Reshaping a nanobody against a Planosporangium anti-sigma factor antagonist

The starting design is a nanobody whose CDR3 loop lies along a strand of its target, an anti-sigma factor antagonist from Planosporangium, while CDR1 and CDR2 rest against a neighboring helix.

Target sequence: MTMQRIQLFVPEFVPEPLAIDTASDLAGTIRVRVSGEVDLATIDPLVEALAAAVAQRPDLVEVDLADVPFMDSTGVNALVRAHHAAARAGCRLRVVRPHRLVYQVLRTCGLLATLGL

Starting binder: QVKLEESGGGSVQTGGSLRLTCAASGRTLLILMMGWFRQAPGKEREFVSGIATAGGRTGYADSVKGRFTISRDNAKNTVDLQMNSLKPEDTAIYYCAASQSYRRRLLEEHFSYWGQGTQVTVSS

Co-folded model of the target and the binder:
């Protein structure tokens, strides 16, 4: 484990509310890993990252929610919009590894099949 | 691969201004953050400024806040650092860096792509 030796960005000293990591593999998949809570205050970076992934026109965009303990309707709406954008671009989008509470929200909204769950 | 090329470095007197430009090429659509770091002789490389490639959120080190402005031009796929009111302590090699990660608190380790650096020298 590497200790942080310098402050590289001058933040407000607050917990990191949302982090996003994107990567692509050789099989034509882009994985968008999301960490933190998804709500109105944090949604913009996620919408932008999903749009960027879809714009690459991969075979598949995988949205990895393993580190998302909470998602409200703003986040659900962003996933639905990204799904439709992916379909128009000729690629698939699916969600992987949702926490139990996020899974329940998606199920309640009738979105399990739509998001590949 | 993403390739970053810096330009605009040079020498200027205290109080002067310089504008650095970083041109990104290659697979840039997955880049979520770009920024500038600097390294003065005998010191560790330090963060100067960063910008999200979408949404326009910016950040600055305390030592440059109010004097430096980061901006981006999506059409040219460039990020600029306007440096005003330069001081001798701003003398350093300035590096452009890019990341496929988004965070409000960026660490050097989050940046996977680096330019070769451009020298900025501020004389008394």
């Amino acid at each position: 484990m590497t200790m942080q030796r310098i402050q590289l960005f001058v933040p407000e000293f607050v917990p990191e509310p949302l982090a996003i990591d994107t990567a692509s593999d050789l099989a034509g998949t882009i994985r968008v890993r999301v960490s933190g809570e998804v709500d109105l205050a944090t949604i913009d970076p996620l919408v932008e990252a999903l749009a960027a992934a879809v714009a690459q026109r991969p075979d598949l965009v995988e949205v990895d929610l393993a580190d998302v303990p909470f998602m409200d309707s703003t986040g659900v709406n962003a996933l639905v919009r990204a799904h439709h954008a992916a379909a128009r671009a000729g690629c698939r989008l699916r969600v992987v590894r949702p926490h139990r509470l996020v899974y329940q929200v998606l199920r309640t909204c009738g979105l399990l099949a739509t998001l590949g769950l | 691969q993403v390739k970053l090329e810096e330009s605009g470095g040079g020498s200027v007197q205290t109080g002067g201004s310089l504008r650095l430009t970083c041109a990104a090429s290659g697979r840039t659509l997955l880049i979520l953050m770009m920024g500038w770091f600097r390294q003065a002789p005998g010191k560790e490389r330090e963060f100067v400024s960063g910008i999200a490639t979408a949404g326009g959120r910016t950040g600055y080190a305390d030592s440059v806040k109010g004097r430096f402005t980061i901006s981006r031009d999506n059409a040219k796929n460039t990020v600029d650092l306007q440096m005003n009111s330069l001081k001798p302590e701003d003398t350093a090699i300035y590096y452009c860096a890019a990341s496929q990660s988004y965070r409000r608190r960026l660490l050097e380790e989050h940046f996977s792509y680096w330019g070769q650096g451009t020298q900025v020298t501020v004389s008394s």

Positions are numbered sequentially along each chain, not by an antibody scheme. Binder Q100 and Y102 pair backbone to backbone with target T22 and I20. Target D21 takes a hydrogen bond from binder S101 and a salt bridge from binder R103, and target E16 bonds to the backbone of binder R104 and R105. Along the helix, binder L29 and L30 meet target Q56, while binder L32, A54 and Y102 meet target A49, E48 and P45, respectively.

Every structure and binding effect here, however plausible, is computed rather than measured. Each mutant is built from, and compared with, the best design so far, called the incumbent.

Q: Could R to P at position 104 cost the binder some of its grip on the target?

A: Yes, the predicted grip loosens. Binder R104 rests on target P17 and bonds through its backbone to target E16. Proline lacks an amide hydrogen to donate, which may matter here, but the mutant cannot be placed reliably enough to tell. The starting design remains the incumbent.

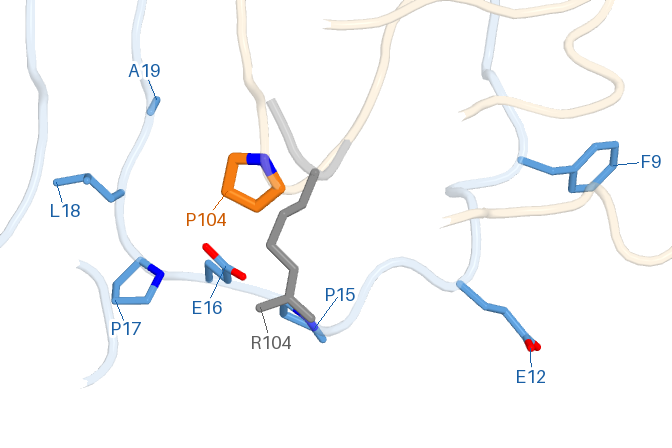
R to P at binder position 104, with the old side chain gray, the new one orange and target residues, including E16 and P17, blue. Dashes in these pictures mark polar contacts in a single prediction; the description keeps to bonds found in a majority of the models.

Q: Can I order S to A at position 101 with R to P at position 104 without worrying about losing binding?

A: No, binding is predicted to drop sharply, and neither replacement is kept. Besides introducing the proline, this removes the binder hydroxyl that bonds to target D21. Two CDR3 attachments may be weakened at once, though no dependable structure emerges to show it.

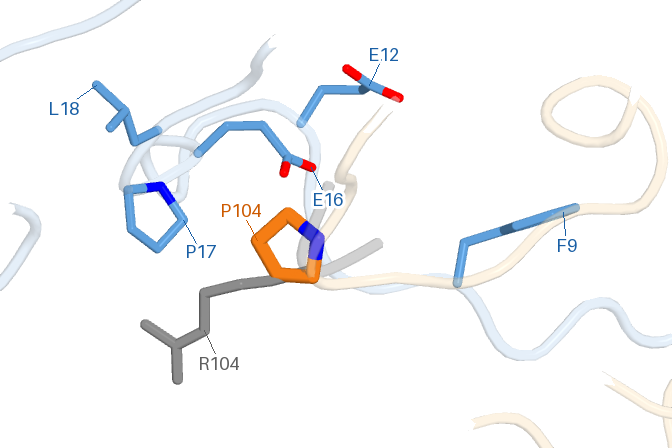
R to P at binder position 104, near target E16, P17 and L18.

Q: What happens to binding if we go with L to G at position 29?

A: Predicted binding improves greatly. Binder L29 leans on target Q56, whereas glycine only grazes target A52 and Q56. Since direct contact shrinks, the benefit may come from relieved crowding or from backbone shapes that glycine allows in CDR1. This mutant becomes the incumbent.

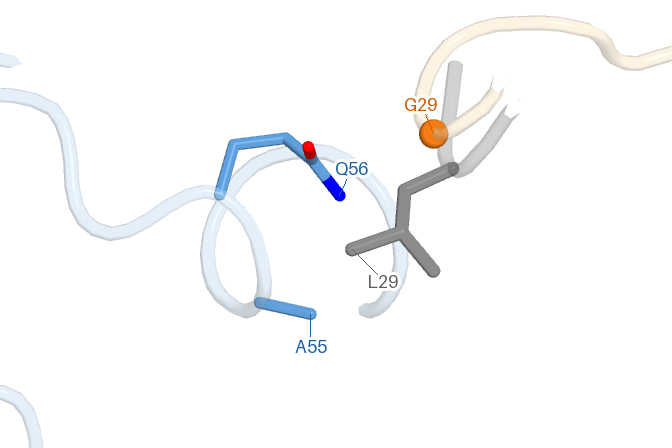
L to G at binder position 29, near target A55 and Q56.

Q: Would swapping the incumbent for a mutant with R to P at position 104 and L to F at position 106 improve our hit?

A: No, it is predicted to be a lateral change, so the incumbent stays. In the incumbent, binder R104 reaches target F9, V10, E16 and P17; proline keeps only P17. Binder L106 touches target L8, while phenylalanine finds no lasting partner. The binder shifts, gaining a hydrogen bond from its R27 to target S24 and losing bonds from its Q100 and R105. These trades do not clearly explain why proline is tolerated in this setting.

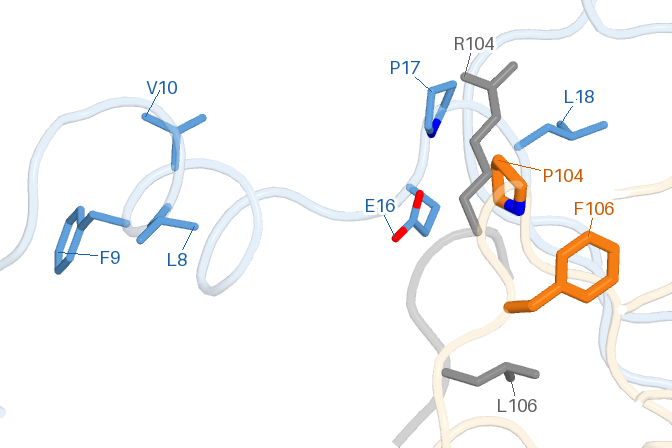
R to P at binder position 104 and L to F at position 106, near target L8, F9, E16 and P17.

Q: Could S to A at position 101, on its own, cost the binder some grip?

A: Yes, the modelled grip loosens, and serine stays. Alanine cannot hydrogen bond to target D21 and only brushes it and target I20. Binder R103 gains a bond to the backbone of target I20, but apparently this does not make up for the hydroxyl.

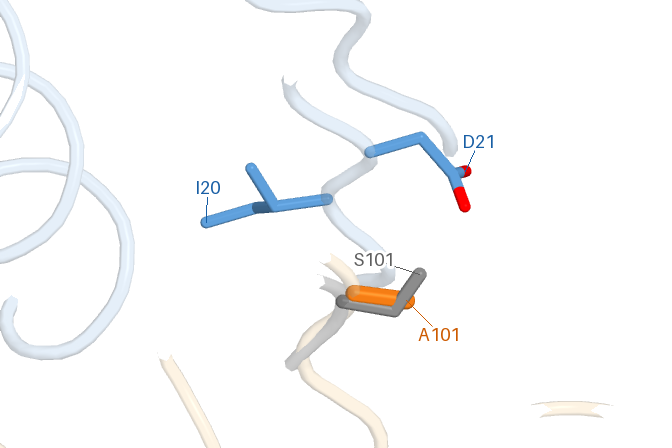
S to A at binder position 101, beside target I20 and D21.

Q: Can I order A to N at position 52 with L to R at position 107 without fear of losing binding?

A: Yes, binding is expected to improve. Binder A52 has no stable partner, but asparagine there hydrogen bonds to target E48. Binder L107 lies against target R5, a contact that arginine gives up. Meanwhile binder R57 settles on target P45 and forms a salt bridge with target E48, and binder L30 loses its backbone bond to target T22. Closer engagement of CDR2 is a plausible cause, though neither replacement is tested alone. Both enter the incumbent.

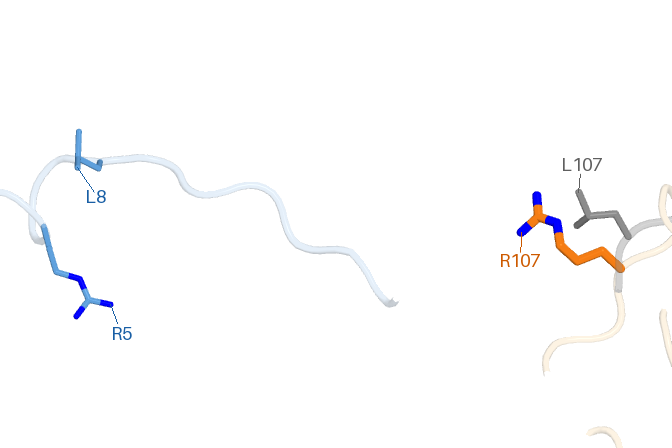
L to R at binder position 107, near target R5 and L8.

Q: What happens to binding with Y to F at position 102?

A: It gets much weaker in the prediction, so tyrosine stays. Phenylalanine keeps both the backbone pairing with target I20 and the packing against target P45, so local contacts do not explain the drop. The salt bridge from binder R57 to target E48 disappears, suggesting that the tyrosine hydroxyl may support it indirectly.

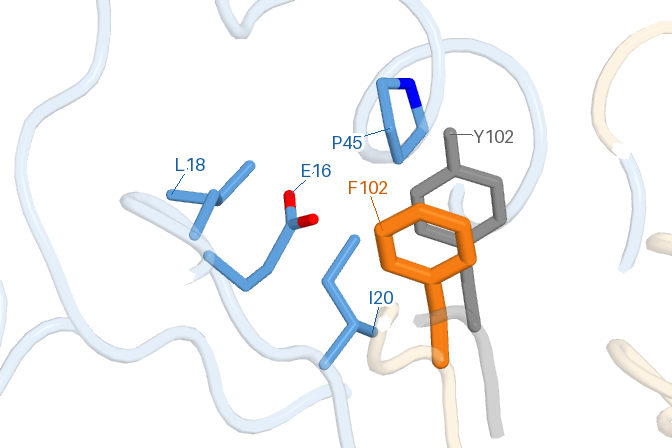
Y to F at binder position 102, among target E16, L18, I20 and P45.

Q: Would trading the incumbent for the mutant with G to L at position 29 improve our hit?

A: No, it is a large predicted setback, and glycine is retained. Restoring leucine restores packing against target Q56, but the binder shifts. This agrees with the idea that a side chain here interferes with how CDR1 sits.

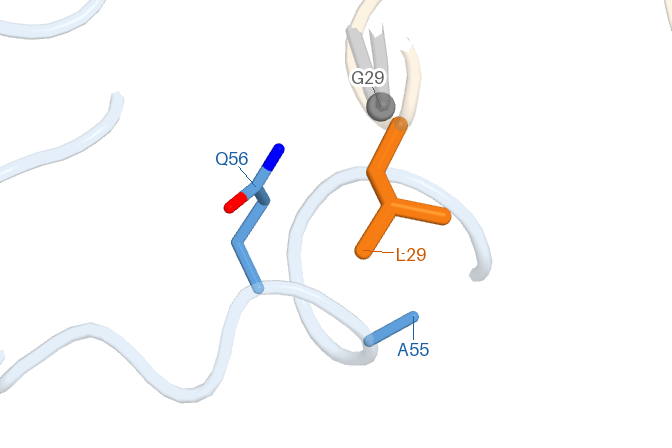
G to L at binder position 29, near target A55 and Q56.

Q: Could G to E at position 29 with L to W at position 32 cost the binder some grip?

A: Yes, the predicted grip loosens greatly, and both are dropped. In the incumbent, binder G29 skims the helix and binder L32 sits on target A49. Glutamate adds charge near an acidic surface and tryptophan adds considerable bulk. Either could hurt, but the mutant has no reliable placement and their effects cannot be separated.

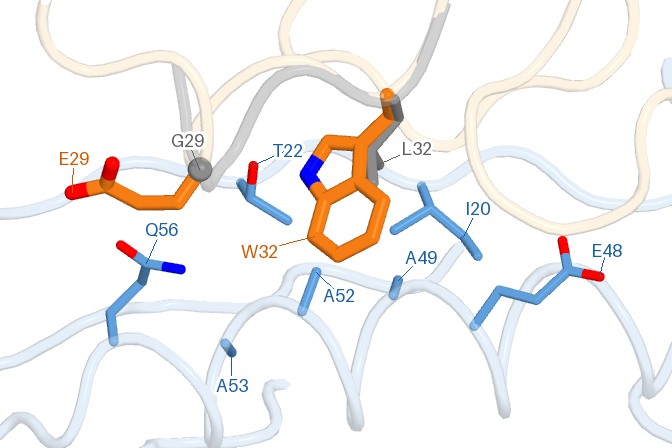
G to E at binder position 29 and L to W at position 32, laid onto the earlier design's pose near target A49, A52 and Q56.

Q: Can I order Q to Y at position 100 without worrying about binding?

A: Yes, predicted binding holds about steady, though without a gain the incumbent keeps glutamine. The backbone pairing with target T22 survives, and ring packing on that residue replaces a side-chain hydrogen bond. As the binder shifts, its R27 bonds to target S24 and its R57 leaves target P45. The backbone seems to matter more here than the side chain.

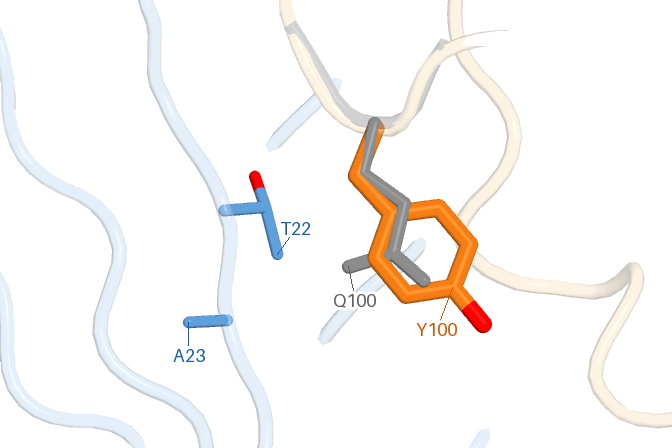
Q to Y at binder position 100, beside target T22 and A23.

Q: What happens to binding if we choose G to E at position 55?

A: Computed binding gets far weaker, and the incumbent stands. Binder G55 lies just within reach of target E48, so glutamate would plausibly bring both crowding and charge repulsion. The mutant yields no trustworthy arrangement to confirm this.

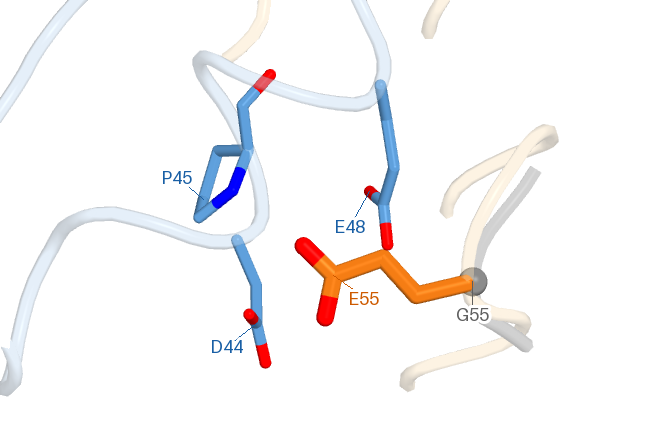
G to E at binder position 55, laid onto the earlier design's pose near target D44, P45 and E48.

Q: Would a mutant with G to S at position 29 and N to R at position 52 improve on the incumbent?

A: No, the prediction is a severe setback, with no dependable bound structure, and neither is kept. Arginine might seem suited to target E48, but it may be too long for the space where binder N52 makes its hydrogen bond. Serine may instead restrict CDR1 where glycine skims the helix. The pair leaves the cause open.

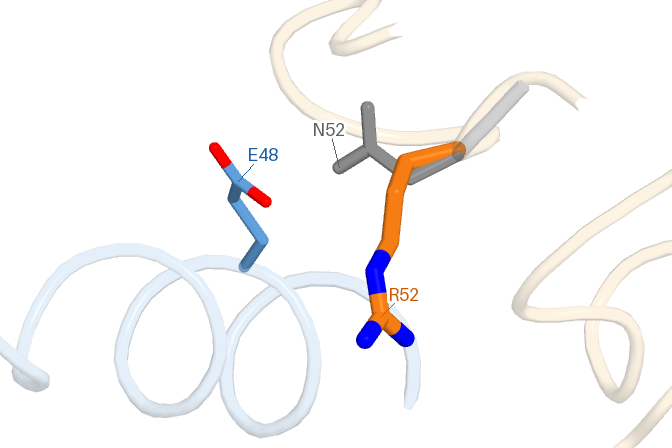
N to R at binder position 52, laid onto the earlier design's pose beside target E48.

Q: Could A to K at position 54 cost the binder some of its grip?

A: No, the predicted grip tightens. Alanine touches only target E48; lysine lies against both target E48 and A52, and the binder shifts. Its long chain probably covers more of the helix, and its charge may suit the acidic surroundings, although it shows no salt bridge. This mutant becomes the incumbent.

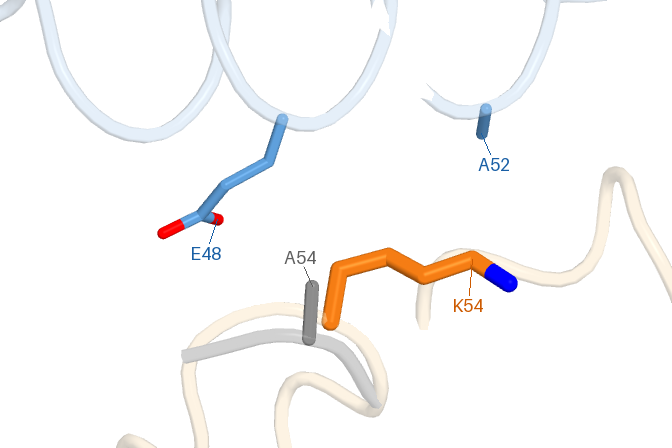
A to K at binder position 54, with the old binder laid onto the new pose beside target E48 and A52.

Q: Can I order G to Q at position 29 without risking binding?

A: No, binding is expected to fall steeply, so glycine stays. Like leucine, glutamine turns a glancing touch into packing against target Q56. A polar and a hydrophobic side chain fare alike, which points to size or backbone freedom as the issue.

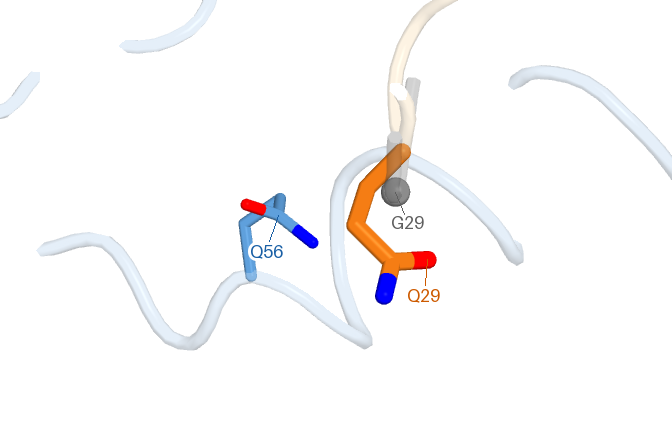
G to Q at binder position 29, beside target Q56.

Q: What happens to binding if we go with L to I at position 32?

A: Predicted binding gets much weaker, and leucine is kept. Leucine rests on target A49, whereas isoleucine only brushes target A52. The binder shifts, and a regained hydrogen bond from its N52 to target E48 does not rescue it. The two side chains are equal in size, so branching next to the backbone probably spoils the fit.

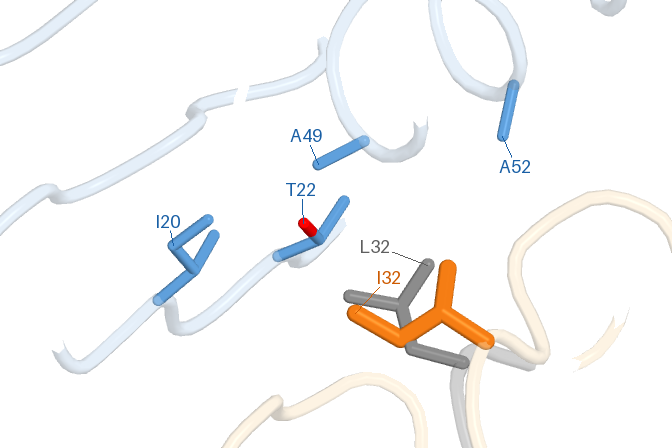
L to I at binder position 32, among target I20, T22, A49 and A52.

Q: Would swapping in Y to R at position 102 improve our hit?

A: No, it is a major predicted setback, and the incumbent holds. Binder Y102 links the target's strand at I20 to its helix at P45, while the arginine mutant cannot be positioned with any certainty. A flexible, charged chain is presumably a poor substitute for a ring among these nonpolar residues.

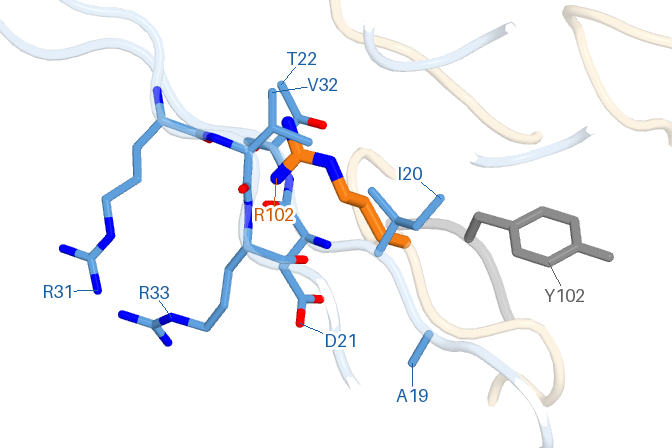
Y to R at binder position 102, laid onto the earlier design's pose with target A19, I20, D21 and T22.

Q: Could S to N at position 101 cost the binder some grip?

A: Yes, the modelled grip loosens greatly, so serine remains. Asparagine still touches target D21 but bonds to the backbone of target T22 instead. The binder shifts: its N52 gains bonds to target E16 and E48, and its R57 a salt bridge to target E16. However, binder R103 stops packing against target E16 and A19, and binder R104 loses its backbone bond to target E16. The longer side chain seems to unseat CDR3.

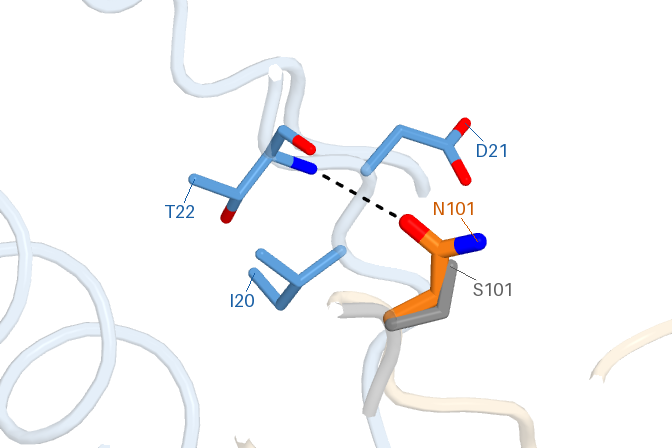
S to N at binder position 101, beside target I20, D21 and T22.

The best design overall carries L to G at position 29, A to N at position 52, A to K at position 54 and L to R at position 107. It is predicted to bind far better than the start, and its interface is modelled with confidence.

Final binder: QVKLEESGGGSVQTGGSLRLTCAASGRTGLILMMGWFRQAPGKEREFVSGINTKGGRTGYADSVKGRFTISRDNAKNTVDLQMNSLKPEDTAIYYCAASQSYRRRLREEHFSYWGQGTQVTVSS

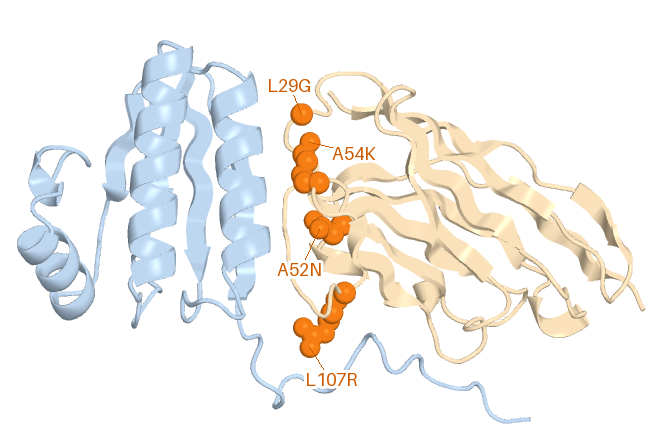
The whole final complex, with the target pale blue, the binder pale orange and side chains that differ from the start as orange spheres.

Along the target's strand, the predictions favor backbone pairing from binder positions 100 and 102 to target T22 and I20. Binder position 100 accepts glutamine or tyrosine, 101 prefers serine's small hydroxyl for target D21, and 102 prefers tyrosine with both ring and hydroxyl. Binder R103 adds a salt bridge to target D21, while the binder backbone at 104 and 105 holds target E16.

Along the helix, they favor glycine at binder position 29 and leucine at 32, with binder L30 resting on target I30 and Q56. Around target E48 they favor polar or positive binder residues: K54, R57 and N52, the last introduced only alongside R107 and lacking a steady bond in the final model. They argue against larger residues at binder positions 29 and 101, alanine at 101, isoleucine at 32, an acid at 55, and phenylalanine or arginine at 102, and they suggest caution with proline at 104.